# Shaping a nanobody against a DUF2285 domain-containing protein

The target was a DUF2285 domain-containing protein from Alphaproteobacteria, possibly a single domain of it: MDPENSHPIADVAPSDEHVTDYDRVHFKVYLRMLDAAKEGAAWEEVSSILLGIDPLREPVRAKRAYETHLARARWLAKDGYKDLLAGPA

The starting nanobody, numbered sequentially rather than by an antibody scheme: EVQLVESGGGVVQPGGSLRLSCAASGFTFSDYIMSWVRQAPGKGPEWVSSISISGSYKLYADSVKGRFTISRDNSKNTLYLQMNSLRPEDTALYYCAKEGDGPGEFDYSSQGTLVTVSS

Predicted complex (target, then binder):
């Protein structure tokens, strides 16, 4: 049984102090949201495409999912600044 | 066909460093999130780190944060893992992995590169 496939996108991302199984299943969602935010993508487009929640039909749900997942992604990546000193070989 | 070829493994003392490389071919490397996964003897696979398409954002397992650095060079189709402050529990076969089609899935169909940390 692969537990990673049992975690559909939640309305609210985890707030745990450690990486969860949900986070591991959705690591590509988090990384794509971070790149999208850096490029200035609208939250509506991100929620629709990456989270699968229609911002026109469910704007409150879509906005909450966007904000909590983006915040979670930033928290998960917050140690990324330590990689500024590493370069390609 | 997707090919991933790891290199850079070896035997190192605790506290030492190694740099792993992964040469990728058979797909558009710059379109995919890439990851490192390791498997210690007698254990299941353990996710180590992932890096965004642009290379700007990186995620790490708690066990390696602050010691390992993932990076990529999209112009060379190459993924890297810099491993510092190595510990005996880092001993494992290390695979690079292309993001798979499903949520949380990885495609790794390679032999990996062995890292042994022992005094």

Every structure and binding outcome here came from prediction, and none was measured.

## CDR2 and neighboring positions

The first trial made the substitution I53K in the binder's second recognition loop, CDR2, where the backbone of I53 hydrogen-bonded to target D35. Against the reference, meaning the best design so far, the predicted outcome was a wash, so the starting design stayed. K53 only grazed D35, and the binder's S52 and S54 backbone lost their bonds to it, while binder D62 gained a bond to the backbone of target V19. These changes may have offset each other.

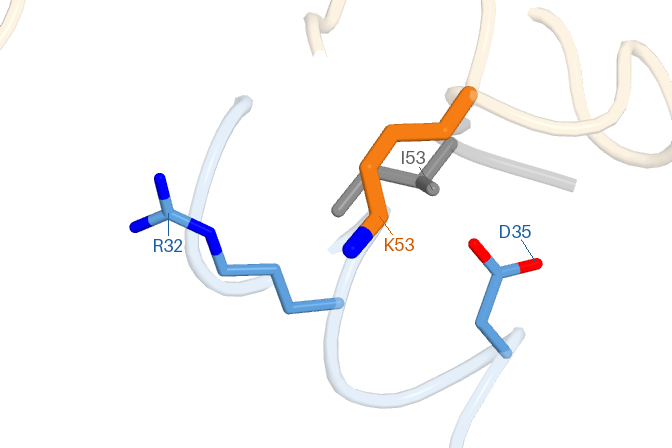
I53K near target R32 and D35, with the old side chain gray, the new one orange and target residues blue. In every panel, a dashed line is a polar contact in that particular model; the discussion ignores those that don't recur across predictions.

The next trial paired L59N with P103W. Binder L59 had nestled against target F27, L31, L76 and A77, whereas P103, in CDR3, only brushed target N5, V25, H26 and K28. Predicted binding worsened sharply, and the variant could not be placed reliably. A polar amide would suit leucine's hydrophobic patch poorly, but the bulky tryptophan could also have contributed.

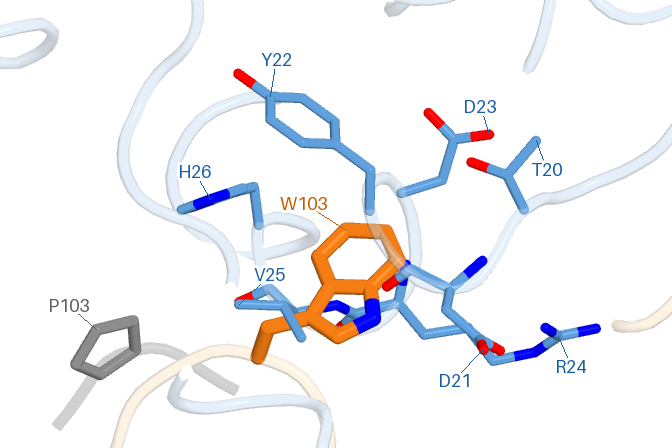
P103W laid onto the earlier design's pose, beside target residues T20 through H26.

S52Y replaced a binder serine that lay against target L31 and hydrogen-bonded to D35. Relative to the reference, the variant was predicted to bind far worse. No trustworthy complex emerged. Serine probably fitted a tight space where a tyrosine ring could neither sit nor present its hydroxyl in the same place.

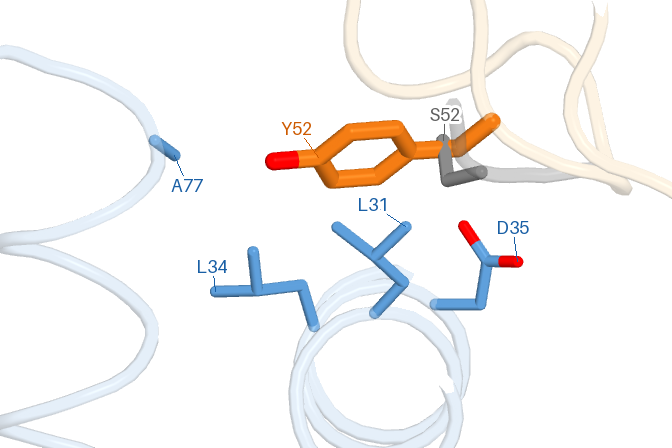
S52Y with target L31, L34, D35 and A77.

S50A and S54R came together. Binder S50 had rested on target F27, and S54 had bonded to target D35 through both backbone and side chain. The expected strength of binding shrank, and the binding geometry was uncertain. Losing the hydroxyl that faced D35 was a plausible cause, although this trial could not separate the substitutions.

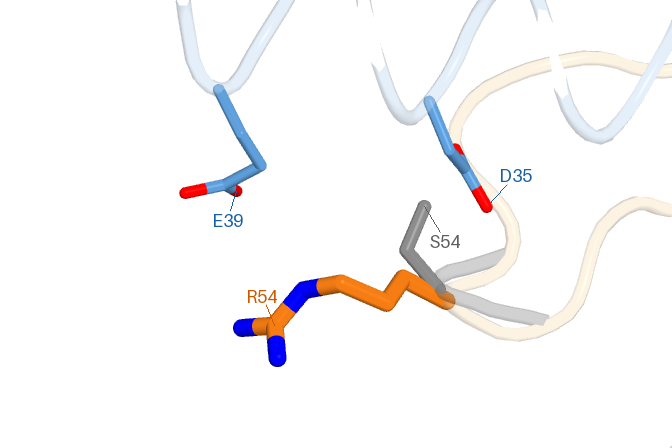
S54R from the paired variant, laid onto the earlier pose near target D35 and E39.

Y57M exchanged a binder tyrosine that leaned on the helical target residues L34, D35 and K38. The computed outcome against the reference was a loss. The variant had no dependable placement, but flexible methionine may have been a poor replacement for a broad, rigid ring.

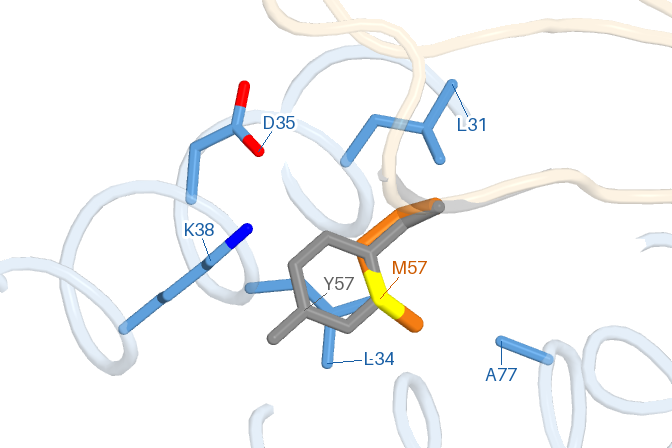
Y57M overlaid on the earlier pose, with target L31, L34, D35, K38 and A77.

I33D changed a CDR1 residue that sat among target F27, K28, L31 and R32. Modelled binding worsened greatly, with no convincing arrangement of the two proteins. Aspartate might seem a natural partner for lysine and arginine, but this position probably needed nonpolar surface. Burying a charge beside phenylalanine and leucine means stripping away its water, which is costly.

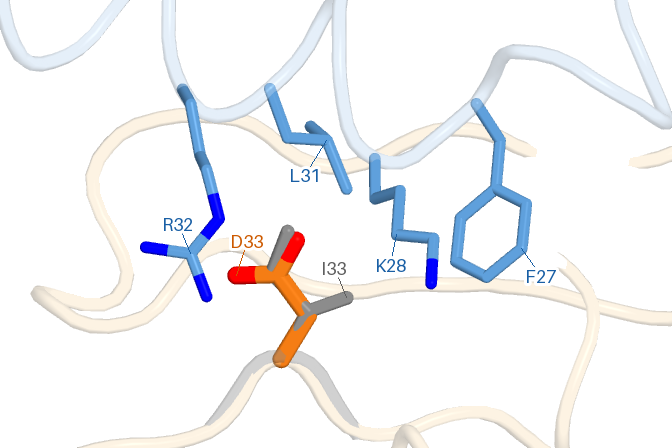
I33D overlaid on the earlier pose, among target F27, K28, L31 and R32.

K58Y altered a binder lysine that only skimmed target L31, L76 and A77. The variant was predicted to bind about as well as the reference and was not kept. Y58 settled against target Y81 and L84, a reminder that added contact need not bring a net benefit.

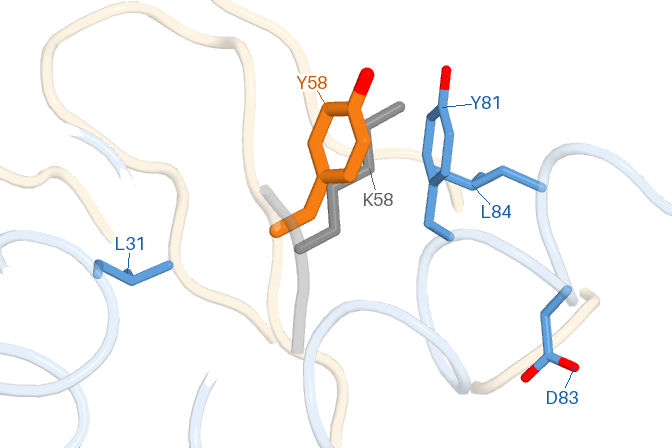
K58Y with target L31, Y81, D83 and L84.

Y57T returned to the binder tyrosine lying across target L34, D35 and K38. Predicted binding strength fell. The nanobody shifted, placing T57 against target L31 and L34. Binder S56 switched its hydrogen bond from target K38 to D35 and binder W47 reached target L85, but binder I33 and S52 lost their packing with target R32 and L31, respectively. Together with Y57M, this suggested that the ring helped seat the loop.

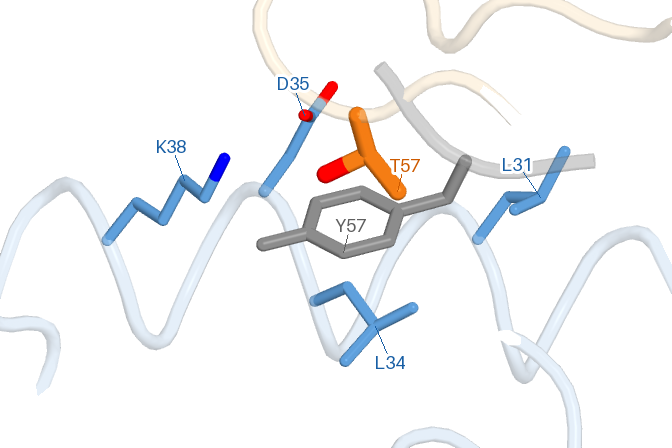
Y57T with target L31, L34, D35 and K38.

S54R was then tried alone, replacing the binder serine whose backbone and hydroxyl held target D35. The result was a predicted loss against the reference, with no reliable structure to inspect. Arginine was thus enough to account for the earlier pair's decline, leaving the effect of S50A unknown.

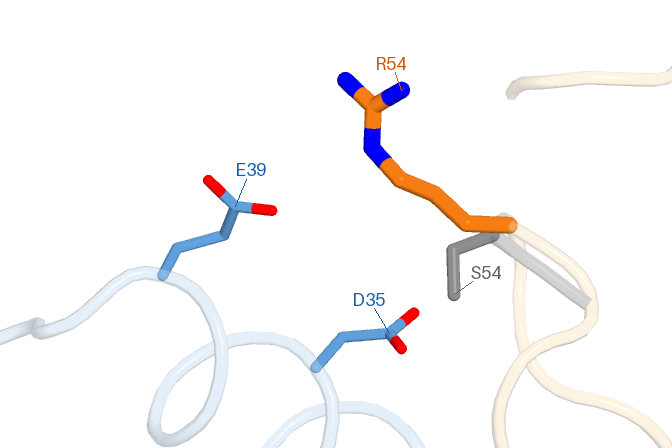
S54R alone, laid onto the earlier pose near target D35 and E39.

## CDR3 and the serines facing the target's helix

G100I and G104A changed two CDR3 glycines. The backbone of binder G100 had bonded to target K28, and that of G104 to the backbone of target V25. Computed binding worsened. In a shifted complex, I100 hardly reached K28, A104 had no lasting contact, and binder G102 lost its backbone bond to K28. Glycine permits backbone shapes that other residues resist, so either substitution might have distorted the loop.

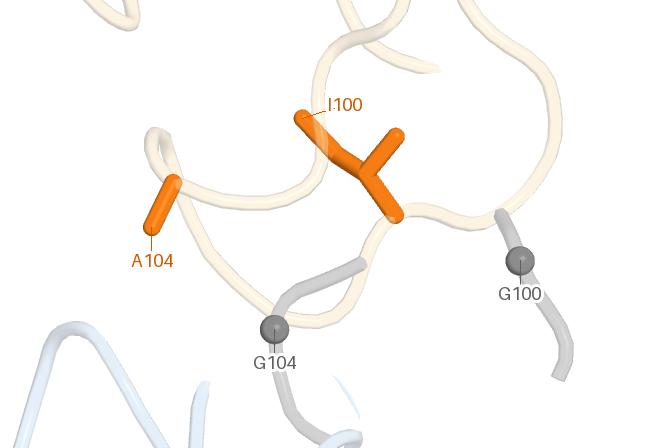
G100I and G104A, with the old binder laid onto the new pose and no target residue close enough to draw.

S54Y put an aromatic ring in place of the binder serine bonded to target D35. Relative to the reference, it was expected to bind much worse. The complex could not be modelled with confidence. As with arginine, a large side chain probably could not reproduce serine's close approach to the carboxylate.

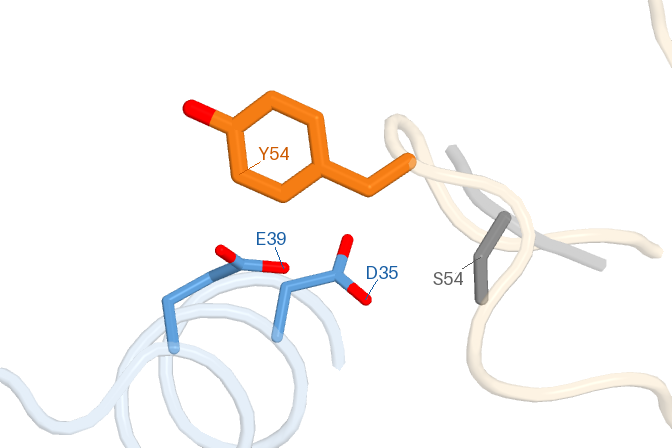
S54Y beside target D35 and E39.

G104S changed the binder glycine whose backbone paired with that of target V25. Predicted binding strength persisted, and the reference stayed. S104 made only glancing contact with V25, suggesting that this backbone bond was dispensable.

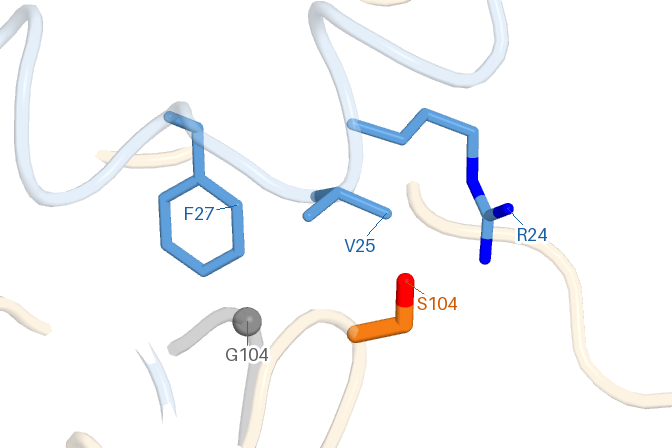
G104S with target R24, V25 and F27.

G102F and P103Y were tried together. Binder G102 had made a backbone bond to target K28, and P103 had lightly touched target N5, V25, H26 and K28. The computed outcome was a wash, and the pair was set aside. F102 found no steady partner, while Y103 lay against target V25, perhaps compensating for the lost bond.

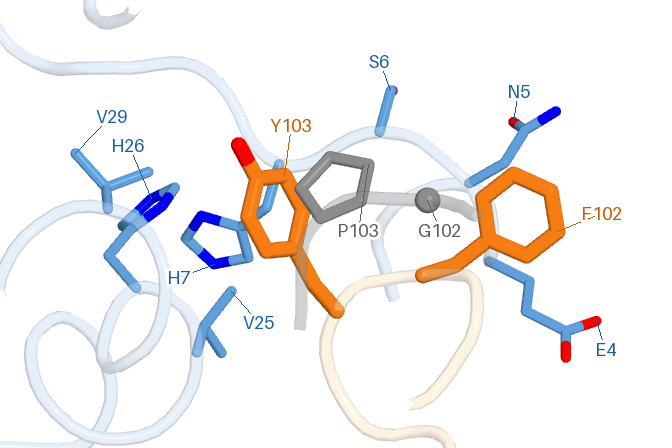
G102F and P103Y, with target residues including N5, H7, V25 and H26.

S54N offered a modestly larger polar group where the binder serine bonded to target D35. Predicted binding worsened. N54 kept the backbone bond but lost the side-chain bond, so polarity alone seemed insufficient. The short reach and geometry of the hydroxyl probably mattered.

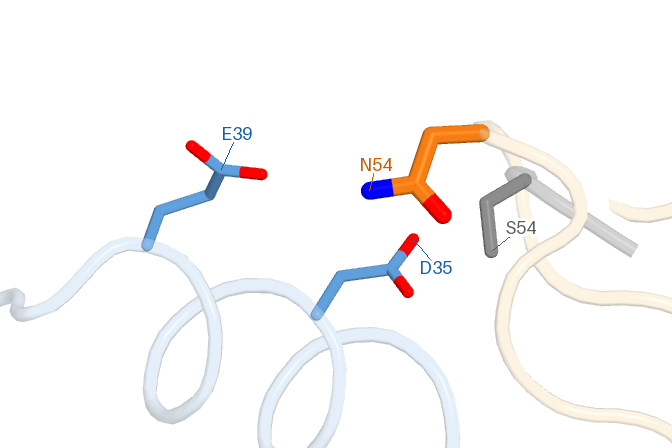
S54N beside target D35 and E39.

S50G was combined with P103Y. Binder S50 had rested on target F27, while P103 had been loosely near target N5, V25, H26 and K28. This variant was predicted to bind better and became the reference. G50 only grazed target F27 and L31, and Y103 only grazed target H7 and K28. Elsewhere, binder S35 met target F27, binder L59 met target Y30, and binder D62 bonded to the backbone of target V19, although the I53 and S54 backbones released target D35. Removing a side chain may have let the binder settle differently, but neither substitution could be credited alone.

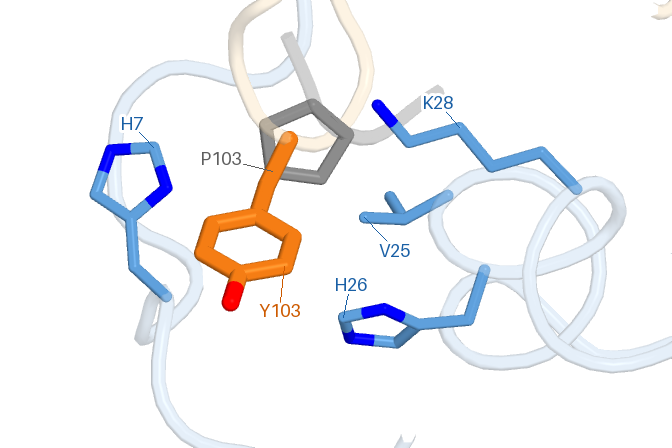
P103Y with target H7, V25, H26 and K28.

## Around target K38, D35 and K28

On the reference now carrying S50G and P103Y, S56I replaced a serine hydrogen-bonded to target K38. The expected strength of binding grew, and S56I was carried forward. I56 lay against K38, and the backbones of binder I53 and S54 regained their bonds to target D35. Lysine has a long hydrocarbon stem beneath its charge, and packing there may have steadied CDR2.

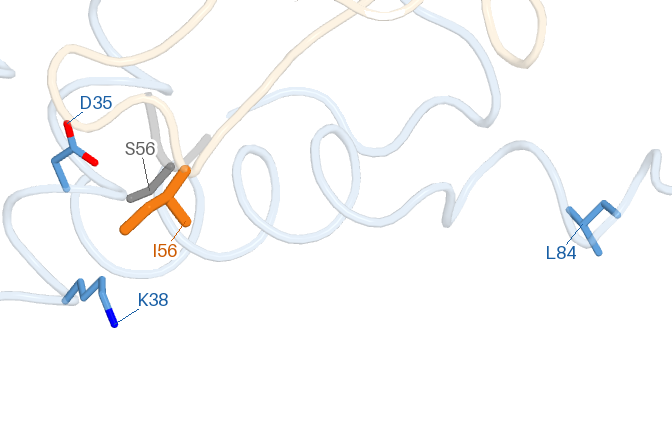
S56I with target D35, K38 and L84.

S54F replaced the binder serine that again held target D35 by backbone and side chain. Compared with the updated reference, the prediction was a large loss. F54 made no stable contact, and binder S52 and I53 also lost their bonds to D35. A bulky group with no hydroxyl apparently disrupted the whole cluster, consistent with every other replacement at this position.

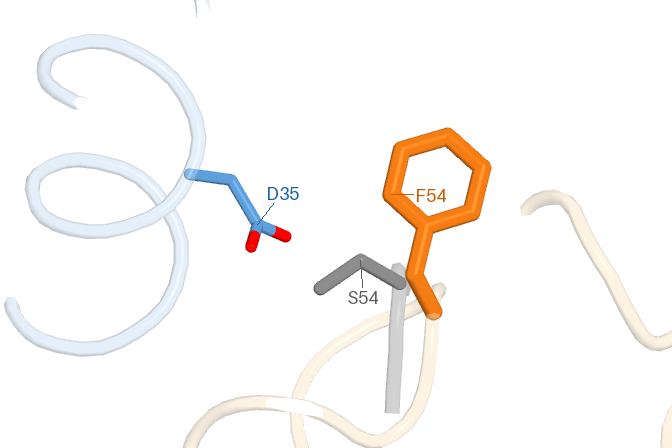
S54F beside target D35.

G102L changed a binder glycine that, in this reference, only brushed target K28. Predicted binding improved, and the variant became the reference. L102 had no consistent target contact, but binder D101 gained a salt bridge to K28, while binder F106 came away from target F27. Leucine's own contacts did not explain the gain. It may have favored a loop shape that presented D101, although phenylalanine here, tried with P103Y on the starting design, had brought no benefit.

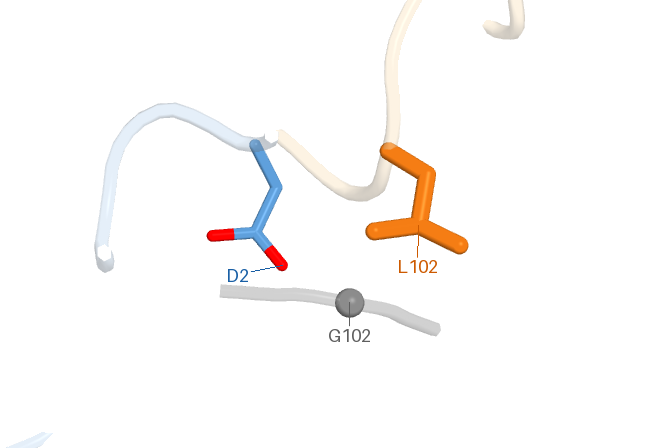
G102L near target D2, with the old binder laid onto the new pose.

## The interface as a whole

The best design carried S50G, S56I, G102L and P103Y. It had a confidently modelled interface and was predicted to bind far better than the start.

Its sequence was: EVQLVESGGGVVQPGGSLRLSCAASGFTFSDYIMSWVRQAPGKGPEWVSGISISGIYKLYADSVKGRFTISRDNSKNTLYLQMNSLRPEDTALYYCAKEGDLYGEFDYSSQGTLVTVSS

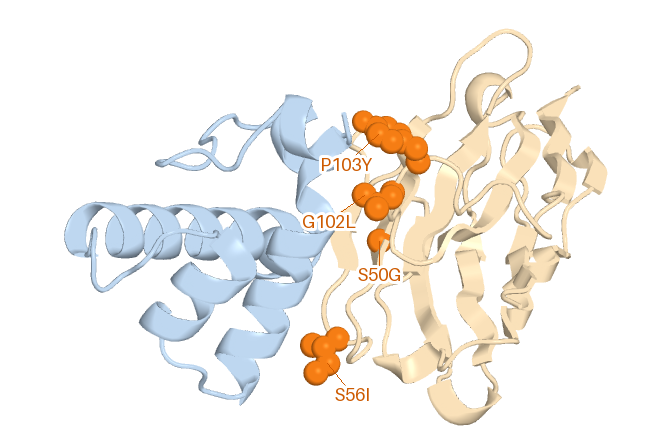
The final complex, with the target pale blue, the binder pale orange and side chains that differ from the start as orange spheres.

The predictions favored nonpolar side chains over the target's helical patch around F27 and L31. In the final model, binder I33 met target K28, L31 and R32, and binder L59 covered target F27, Y30, L31, L76 and A77, with binder S35 and W47 also against F27. Beside this patch, target D35 was best served by small hydroxyls at binder positions 52 and 54, supported by the loop backbone. Near target K38, the preferred side chains were an aromatic ring at binder position 57 and a hydrophobic isoleucine at 56.

Polar contacts completed the modelled interface. Binder E99, D101 and K65 formed salt bridges with target R32, K28 and D79, respectively, and binder D62 bonded to target V19, though none of these binder positions was varied. Binder positions 53, 58 and 102 through 104 tolerated at least some change.

The predictions argued against enlarging binder S52 or S54, removing the ring at 57, or placing an acid at 33. Less certainly, because each was tried only in a pair, they disfavored a polar residue at 59 and a bulky one at 100.